# A Nanobody Against a DUF6970 Domain-Containing Protein

Target, a DUF6970 domain-containing protein from Bacteroidota: MKYILLMSAGLMIFAACNKSGKITGGSACIKGKVTDFRSGTEICSSGATVKQYTFQSQNVYVFDQGTCGADFARPVLHENCDTLGFLGGIAGNGAINGQHFYDNATYVSTIWSN

Starting nanobody, numbered straight through from its first residue: DVQLVESGGGLVNPGGSLRLSCAASGRFFEWFTVGWFRQAPGKEREFVVAISPDGRTHDAVSLEGRFTISRDNAKNTVYLQINSLRPEDTAVYYCASSGIASLLLVPDPSSYAYWGQGTLVTVSS

All structures here are modelled, and every shift in binding is a computed forecast, not a laboratory result.

## CDR3 beside Glu42 and Gln65

What happens when D54N in CDR2 and G99W in CDR3 are made together?

Result: This mutant is a far poorer predicted binder than the starting design, which stays the reference. There, Asp54 has no lasting contact with the target and Gly99 only grazes the target's Glu42. The model finds no trustworthy placement for the mutant, so its contacts cannot be read. Perhaps bulky Trp lacks room where Gly sat, but the pair does not show which change matters.

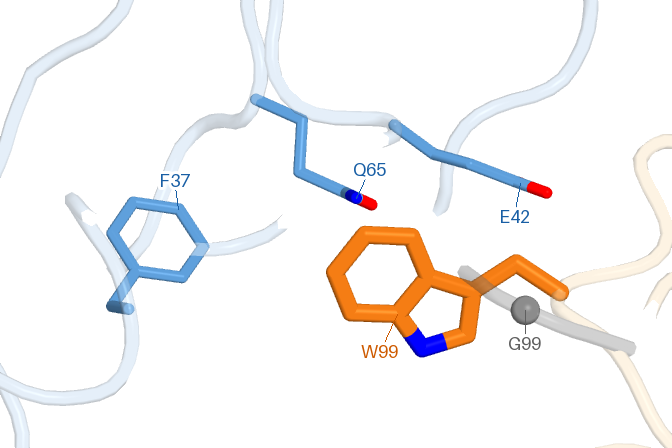
Change G99W laid onto the earlier design's pose, with target residues Phe37, Glu42 and Gln65; the old side chain is gray, the new one orange and the target blue. Only one of the repeated predictions is pictured each time, with dashes for its possible hydrogen bonds; some don't hold up in repeat predictions, and the text doesn't count them.

Can CDR3 take more polar side chains, with I100Q and L104Y?

Result: The mutant is expected to bind about as well as the reference, which is kept. Ile100 rests on the target's Glu42, Gln65 and Phe72, while Gln100 keeps only Phe72. Leu104 touches the target's Asp71 and Ile90, and Tyr104 holds on to Ile90. Each new side chain keeps one hydrophobic neighbor, which may be why little changes.

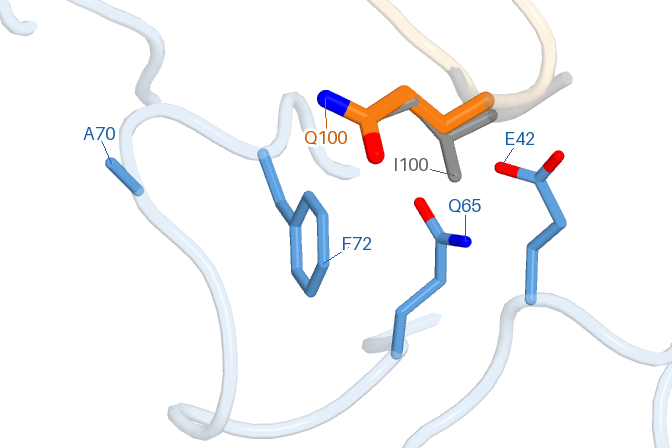
Change I100Q, with target residues Glu42, Gln65, Ala70 and Phe72.

What does G99W do by itself?

Result: It is expected to hurt badly, and the reference stands. Gly99 has only its slight touch on the target's Glu42 to lose, yet Trp99 again leaves the model without a reliable pose. D54N is therefore not needed for the loss. The size of Trp remains the likeliest reason, as an inference.

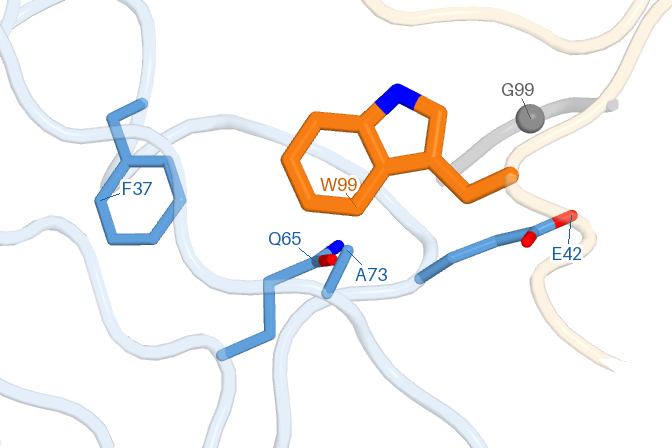
Change G99W laid onto the earlier design's pose, with target residues Phe37, Glu42, Gln65 and Ala73.

## CDR2 beside Phe86, and the strands nearby

Does Leu serve as well as Pro at position 53, in change P53L?

Result: No, this is a far poorer predicted binder, and the reference is unchanged. Pro53, in CDR2, sits against the target's Phe86, but no dependable pose emerges with Leu53. Leu is hydrophobic too, so the loss may come from giving up Pro's compact, rigid shape.

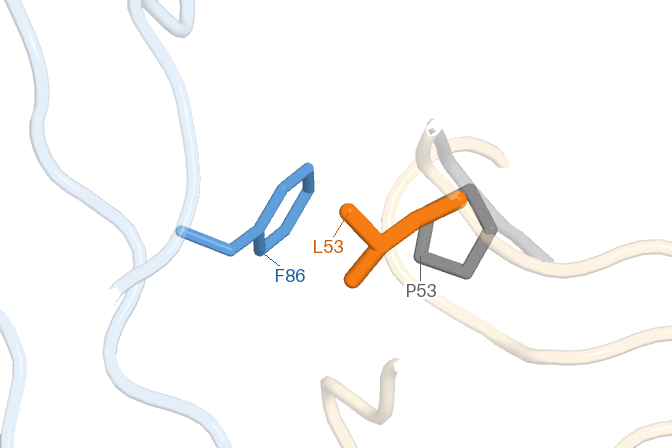
Change P53L laid onto the earlier design's pose, with target residue Phe86.

What if two neighbors in CDR3 become glycine, through A101G and S102G?

Result: The mutant is a poorer predicted binder, so the reference holds. Gly101 keeps the backbone-to-backbone H-bond with the target's Ala73, but loses its backbone's H-bond to Gln65 and the side-chain contact with Ala73 and Pro75. Residue 102 only brushes the target before and after. Nearby, Ile100 gains Phe37 and Pro75 but leaves Phe72. Two glycines probably make the loop more flexible, though their effects are not separated.

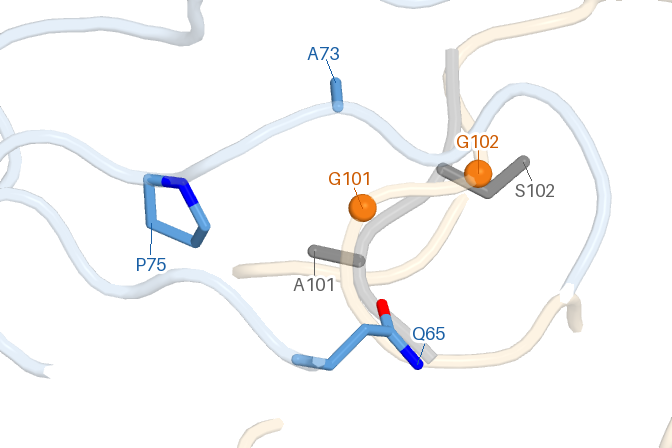
Changes A101G and S102G, with target residues Gln65, Ala73 and Pro75.

How do W31M in CDR1 and A101T in CDR3 fare as a pair?

Result: They are expected to hurt severely, and neither is kept. Trp31 lies against the target's Phe37, Phe63, Pro75, Leu77 and Phe86 and H-bonds to Thr83. Ala101 touches Ala73 and Pro75 and makes backbone H-bonds to Gln65 and Ala73. The mutant has no credible pose. Met covers less surface than Trp, a plausible cause, but this pair cannot assign the blame.

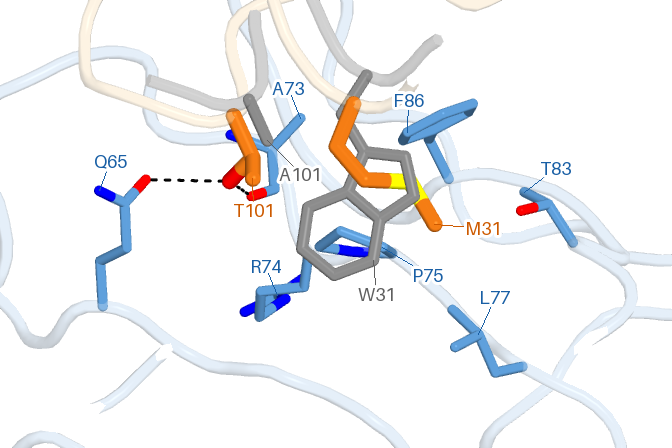
Changes W31M and A101T, with target residues Gln65, Ala73, Arg74, Pro75, Leu77, Thr83 and Phe86.

## CDR1 beside Asp36, and CDR2 beside Ile90

What if one positive charge replaces another, in R27K?

Result: The change is expected to help, and R27K is carried into the new reference. Both Arg27 and Lys27, in CDR1, form a salt bridge with the target's Asp36 and rest against it. A positive charge clearly suits this acidic residue, but the contacts are alike and do not explain why Lys comes out ahead.

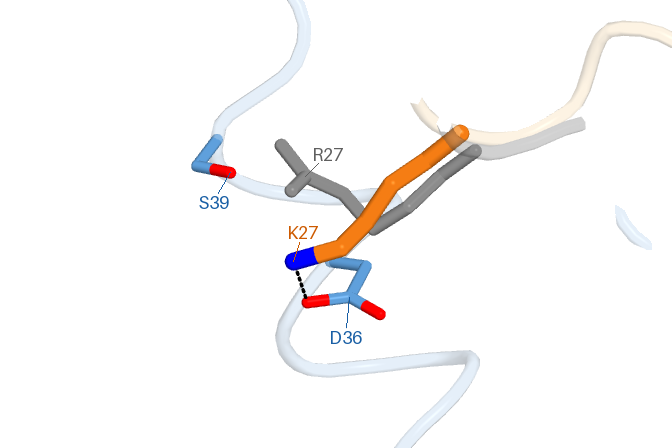
Change R27K, with target residues Asp36 and Ser39.

On the Lys27 background, what do D54N and G99W do together?

Result: They again make a far poorer predicted binder, and the reference keeps Asp54 and Gly99. This time there is a pose to read, and it has shifted. Trp99 reaches the target's Phe37, Glu42, Ile43, Gln65 and Phe72, where Gly99 only grazed Glu42, and Ser98 gains an H-bond to Glu42. Ala101 gains Phe72 and Leu103 gains Ile90. Against that, Ile100 leaves Glu42 and Phe72, and the backbone of Ala101 loses its H-bond to Gln65. Asn54 skims Ala91 instead of Phe86. These contacts do not account for so large a loss.

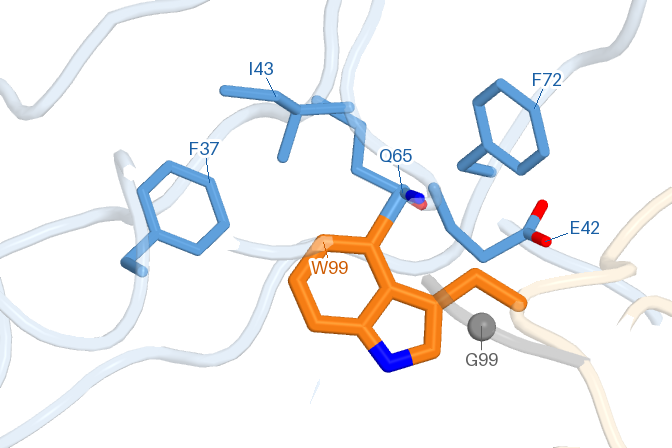
Change G99W, with the old binder laid onto the new pose and target residues Phe37, Glu42, Ile43, Gln65 and Phe72.

How does the pair F28H in CDR1 and I100L in CDR3 compare?

Result: It is expected to hurt greatly, so the reference is untouched. Phe28 rests on the target's Asp36 and Phe37, whereas His28 merely skims them and Lys33. Leu100 keeps the neighbors of Ile100, namely Glu42, Gln65 and Phe72, and adds Ile43. The visible weakening is at position 28, where His is more polar than Phe, but the two changes were not tested apart.

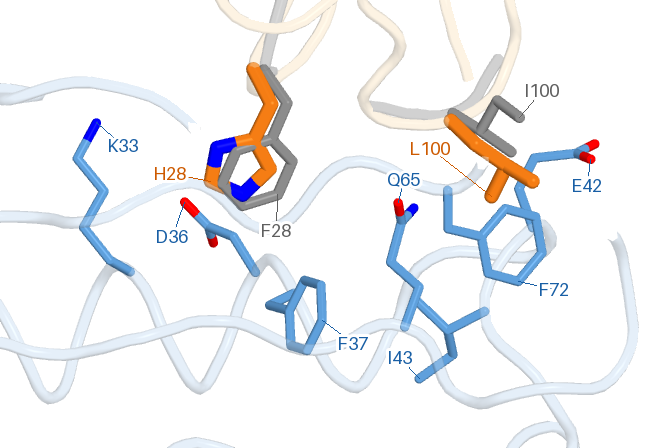
Changes I100L and F28H, with target residues Lys33, Asp36, Phe37, Glu42, Ile43, Gln65 and Phe72.

What do F32M in CDR1 and D54N in CDR2 do together?

Result: This mutant is a better predicted binder, and both changes join the reference. Phe32 has no steady contact, while Met32 lightly touches the target's Glu42. Asn54 brushes Phe86 just as Asp54 did. Elsewhere, Tyr114 and the backbone of Ile100 gain H-bonds to Glu42, while Ile100 leaves Phe72 and the backbone of Ala101 loses its H-bond to Gln65. The new polar contacts with Glu42 may help, but neither change can claim the gain.

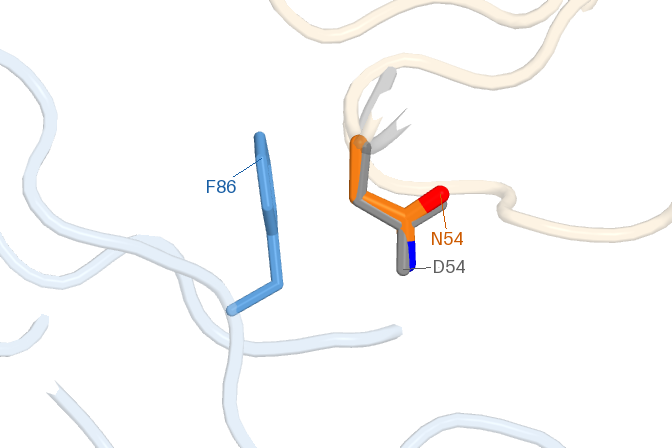
Change D54N, with target residue Phe86.

What if S52D in CDR2 is paired with G99W in CDR3?

Result: The pair is expected to help, and both changes enter the reference. Ser52 has no steady contact, but the side chain of Asp52 H-bonds to the backbone of the target's Ile90 and rests on that residue. The pose shifts, and Trp99 covers Phe37, Glu42, Ile43, Gln65 and Phe72, with a backbone H-bond to Glu42. Pro53 gains Ala73, and the side chain of Asn54 H-bonds to the backbone of Phe86. Glu30 trades its salt bridge with Lys33 for an H-bond to Thr83, Trp31 gives up its own H-bond to Thr83, and the backbone of Ile100 loses its H-bond to Glu42. A large aromatic suits the hydrophobic residues here, by inference, but Asp52 may matter as much.

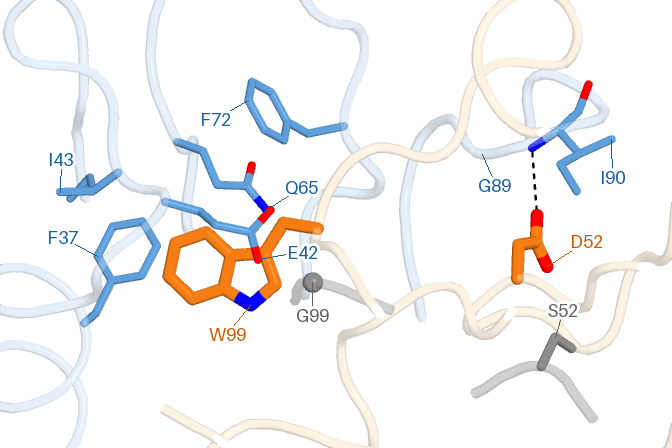
Changes G99W and S52D, with target residues Phe37, Glu42, Ile43, Gln65, Phe72, Gly89 and Ile90.

## The ends of CDR3, and Trp31 in CDR1

How does CDR3 respond to L103P and Y114D?

Result: The mutant is a poorer predicted binder, and the reference stays. Pro103 still sits on the target's Ile90, as Leu103 did. Tyr114 H-bonds to Thr41, but Asp114 loses that bond and lies near Glu42, which is also negative. Ser98 loses its H-bond to Glu42, Trp99 leaves Ile43 and Val106 leaves Ile90. Repulsion between like charges is a reasonable suspect, though the changes came together.

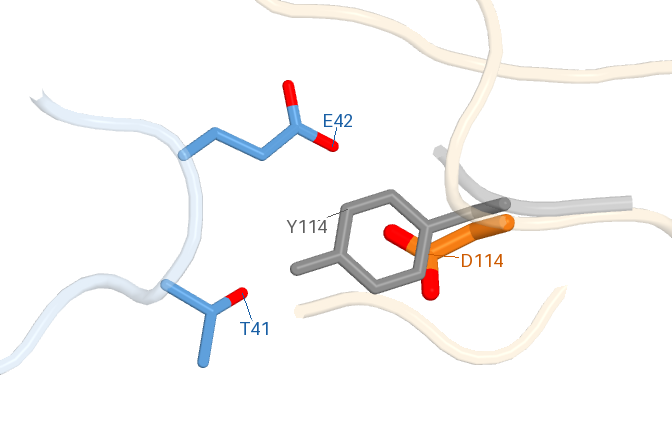
Change Y114D, with target residues Thr41 and Glu42.

Do larger hydrophobic side chains fit, through S102F and A113V?

Result: They are expected to hurt greatly, and the reference does not move. Ser102 rests on the target's Asp71, but Phe102 scarcely meets it. Val113 stays against Glu42, as Ala113 did. A large nonpolar ring may be a poor match for a charged Asp, but the pair leaves the share of each change open.

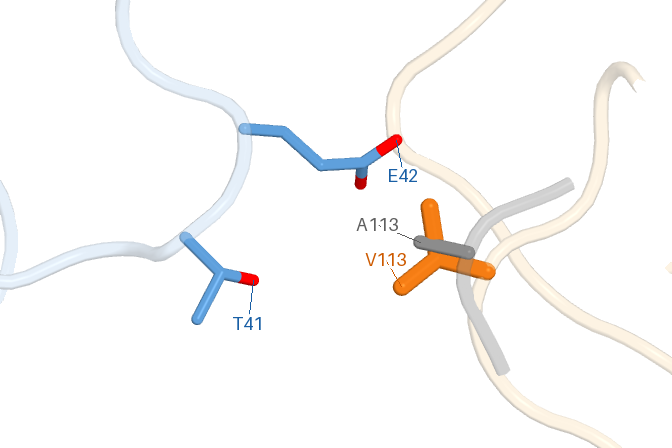
Change A113V, with target residues Thr41 and Glu42.

Can a smaller hydrophobic residue replace Trp31, in W31I?

Result: It is a far poorer predicted binder, and Trp31 remains in the reference. Trp31 touches the target's Phe37, Phe63, Pro75, Leu77 and Phe86, while the Ile31 mutant has no trustworthy pose. Made alone, the change shows that this position matters. Ile is probably too small to cover so many hydrophobic neighbors.

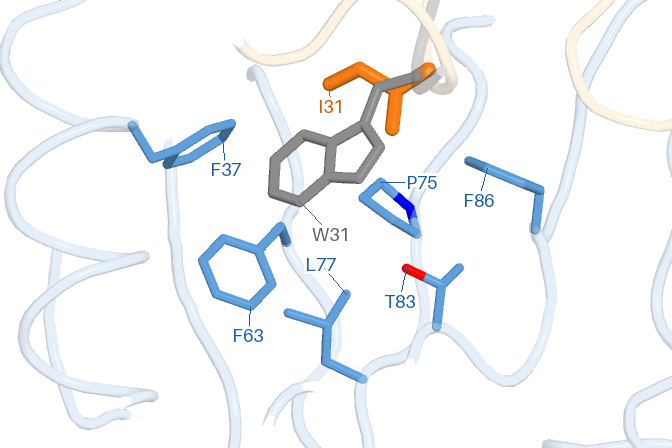
Change W31I, with target residues Phe37, Phe63, Pro75, Leu77, Thr83 and Phe86.

What does a positive charge near Glu42 do, in A113R?

Result: The change is expected to hurt, and Ala113 is retained. Ala113 rests on the target's Glu42, and Arg113 touches both Thr41 and Glu42. Opposite charges should attract, so the contacts do not explain the loss.

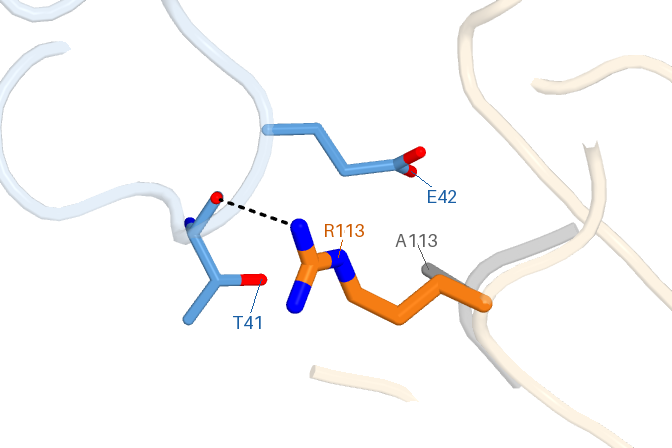
Change A113R, with target residues Thr41 and Glu42.

What follows from A101M and L105D?

Result: The mutant is a far poorer predicted binder, so the reference persists. The backbone of Ala101 H-bonds with the backbones of the target's Asp71 and Ile90, but Met101 keeps only the Asp71 link. Its side chain adds Phe72 to Ala73 and Gly89. Residue 105 skims Ala70 and Asp71 either way, and Ser102 loses Asp71. Placing the negative Asp105 near Asp71 may be costly, but Met101 could contribute too.

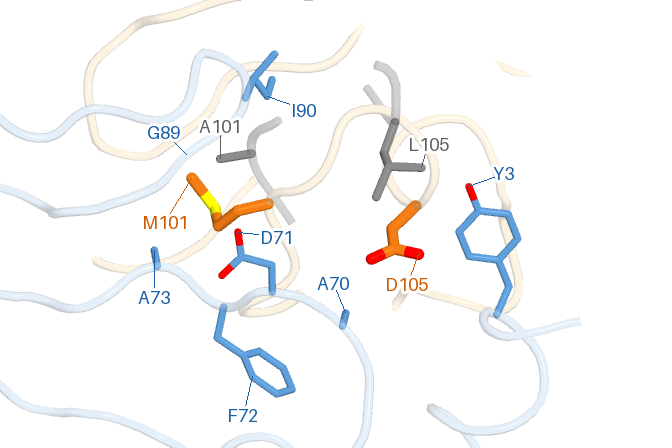
Changes A101M and L105D, with target residues Tyr3, Ala70, Asp71, Phe72, Ala73, Gly89 and Ile90.

How much does the side chain at 103 matter, in L103A?

Result: The mutant is expected to bind about as well, and the reference keeps Leu103. Leu103 sits on the target's Ile90, which the smaller Ala103 only grazes. This contact probably adds little.

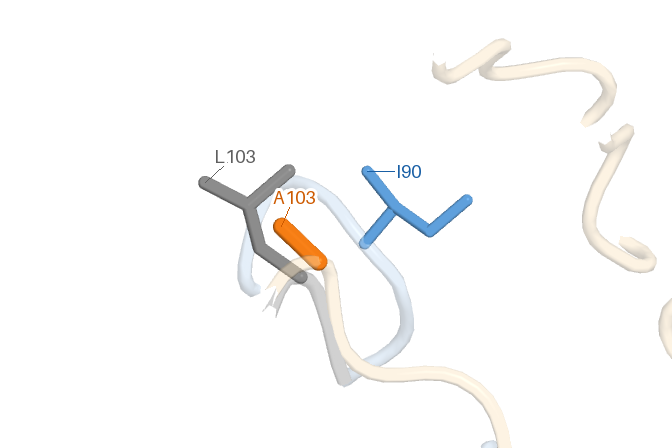
Change L103A, with target residue Ile90.

## CDR1 against Phe37, Thr83 and Phe86

What if W31E puts a charge in CDR1 while L103I adjusts CDR3?

Result: The pair is expected to hurt severely, and the reference is kept. Trp31 covers the same five hydrophobic target residues as before, and Leu103 rests on Ile90, but the mutant yields no reliable pose. Since L103A changes little, the likelier cause is a charged Glu31 facing hydrophobic residues.

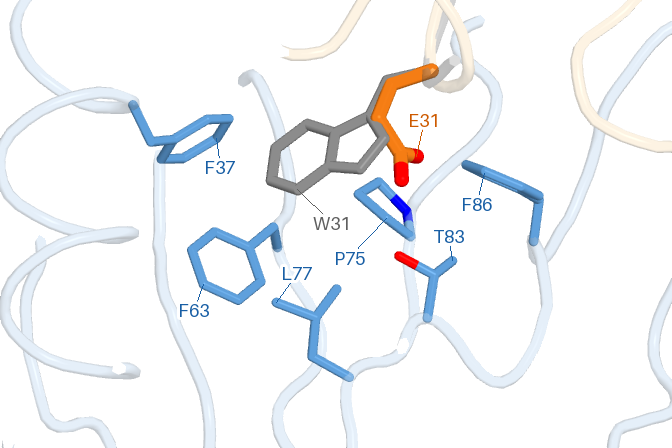
Change W31E laid onto the earlier design's pose, with target residues Phe37, Phe63, Pro75, Leu77, Thr83 and Phe86.

What does E30L do next door?

Result: It makes a far poorer predicted binder, and Glu30 stays. Glu30 H-bonds to the target's Thr83, while Leu30 just skims Phe86. Asp1 also loses its H-bond to Thr41, Trp31 leaves Phe37 and Ser98 loses its H-bond to Glu42. The nonpolar Leu side chain cannot replace the H-bond to Thr83, a likely part of the cost.

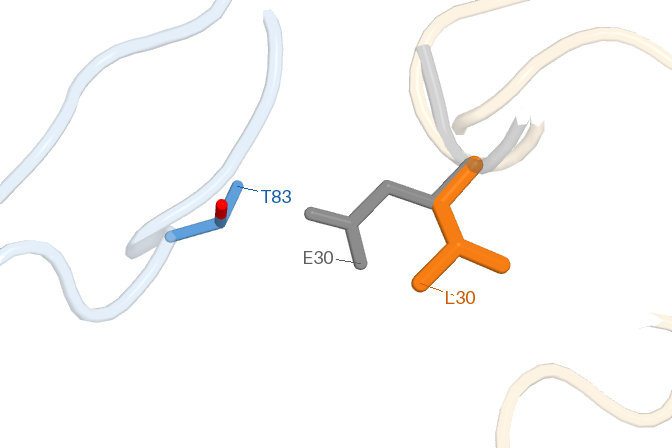
Change E30L, with target residue Thr83.

The best design is the reference that carries R27K, F32M, S52D, D54N and G99W, a far better predicted binder than the starting nanobody.

Final design: DVQLVESGGGLVNPGGSLRLSCAASGKFFEWMTVGWFRQAPGKEREFVVAIDPNGRTHDAVSLEGRFTISRDNAKNTVYLQINSLRPEDTAVYYCASSWIASLLLVPDPSSYAYWGQGTLVTVSS

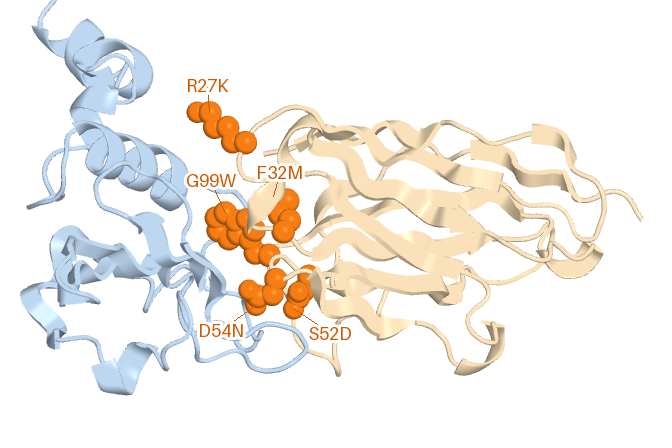
The whole final complex, with the target pale blue, the binder pale orange and the side chains that differ from the start as orange spheres.

## What this target wants from a binder

The predictions favor Trp at position 31, against the target's Phe37, Phe63, Pro75, Leu77 and Phe86; Ile alone fails there, as do Met and Glu in pairs. Beside it, they favor Glu30, which can H-bond to Thr83, over Leu, and Pro53 near Phe86 over Leu. Position 27 wants a positive charge for Asp36, with Lys preferred to Arg. Phe28 looks worth keeping beside Phe37, though His was tried only in a pair.

Trp99 depends on its setting. It is unfavorable alone or with D54N, but favorable when it arrives with S52D on a background that already holds Met32 and Asn54. Which of these partners makes it work is unresolved.

In CDR3, small residues are the safer choice at 101, 102 and 113, though Gly at 101 and 102 together is unfavorable, and only A113R was tested alone. Added negative charge near Glu42 or Asp71 is best avoided, on the evidence of two pairs. Position 103 is more forgiving, since Ala does about as well as Leu.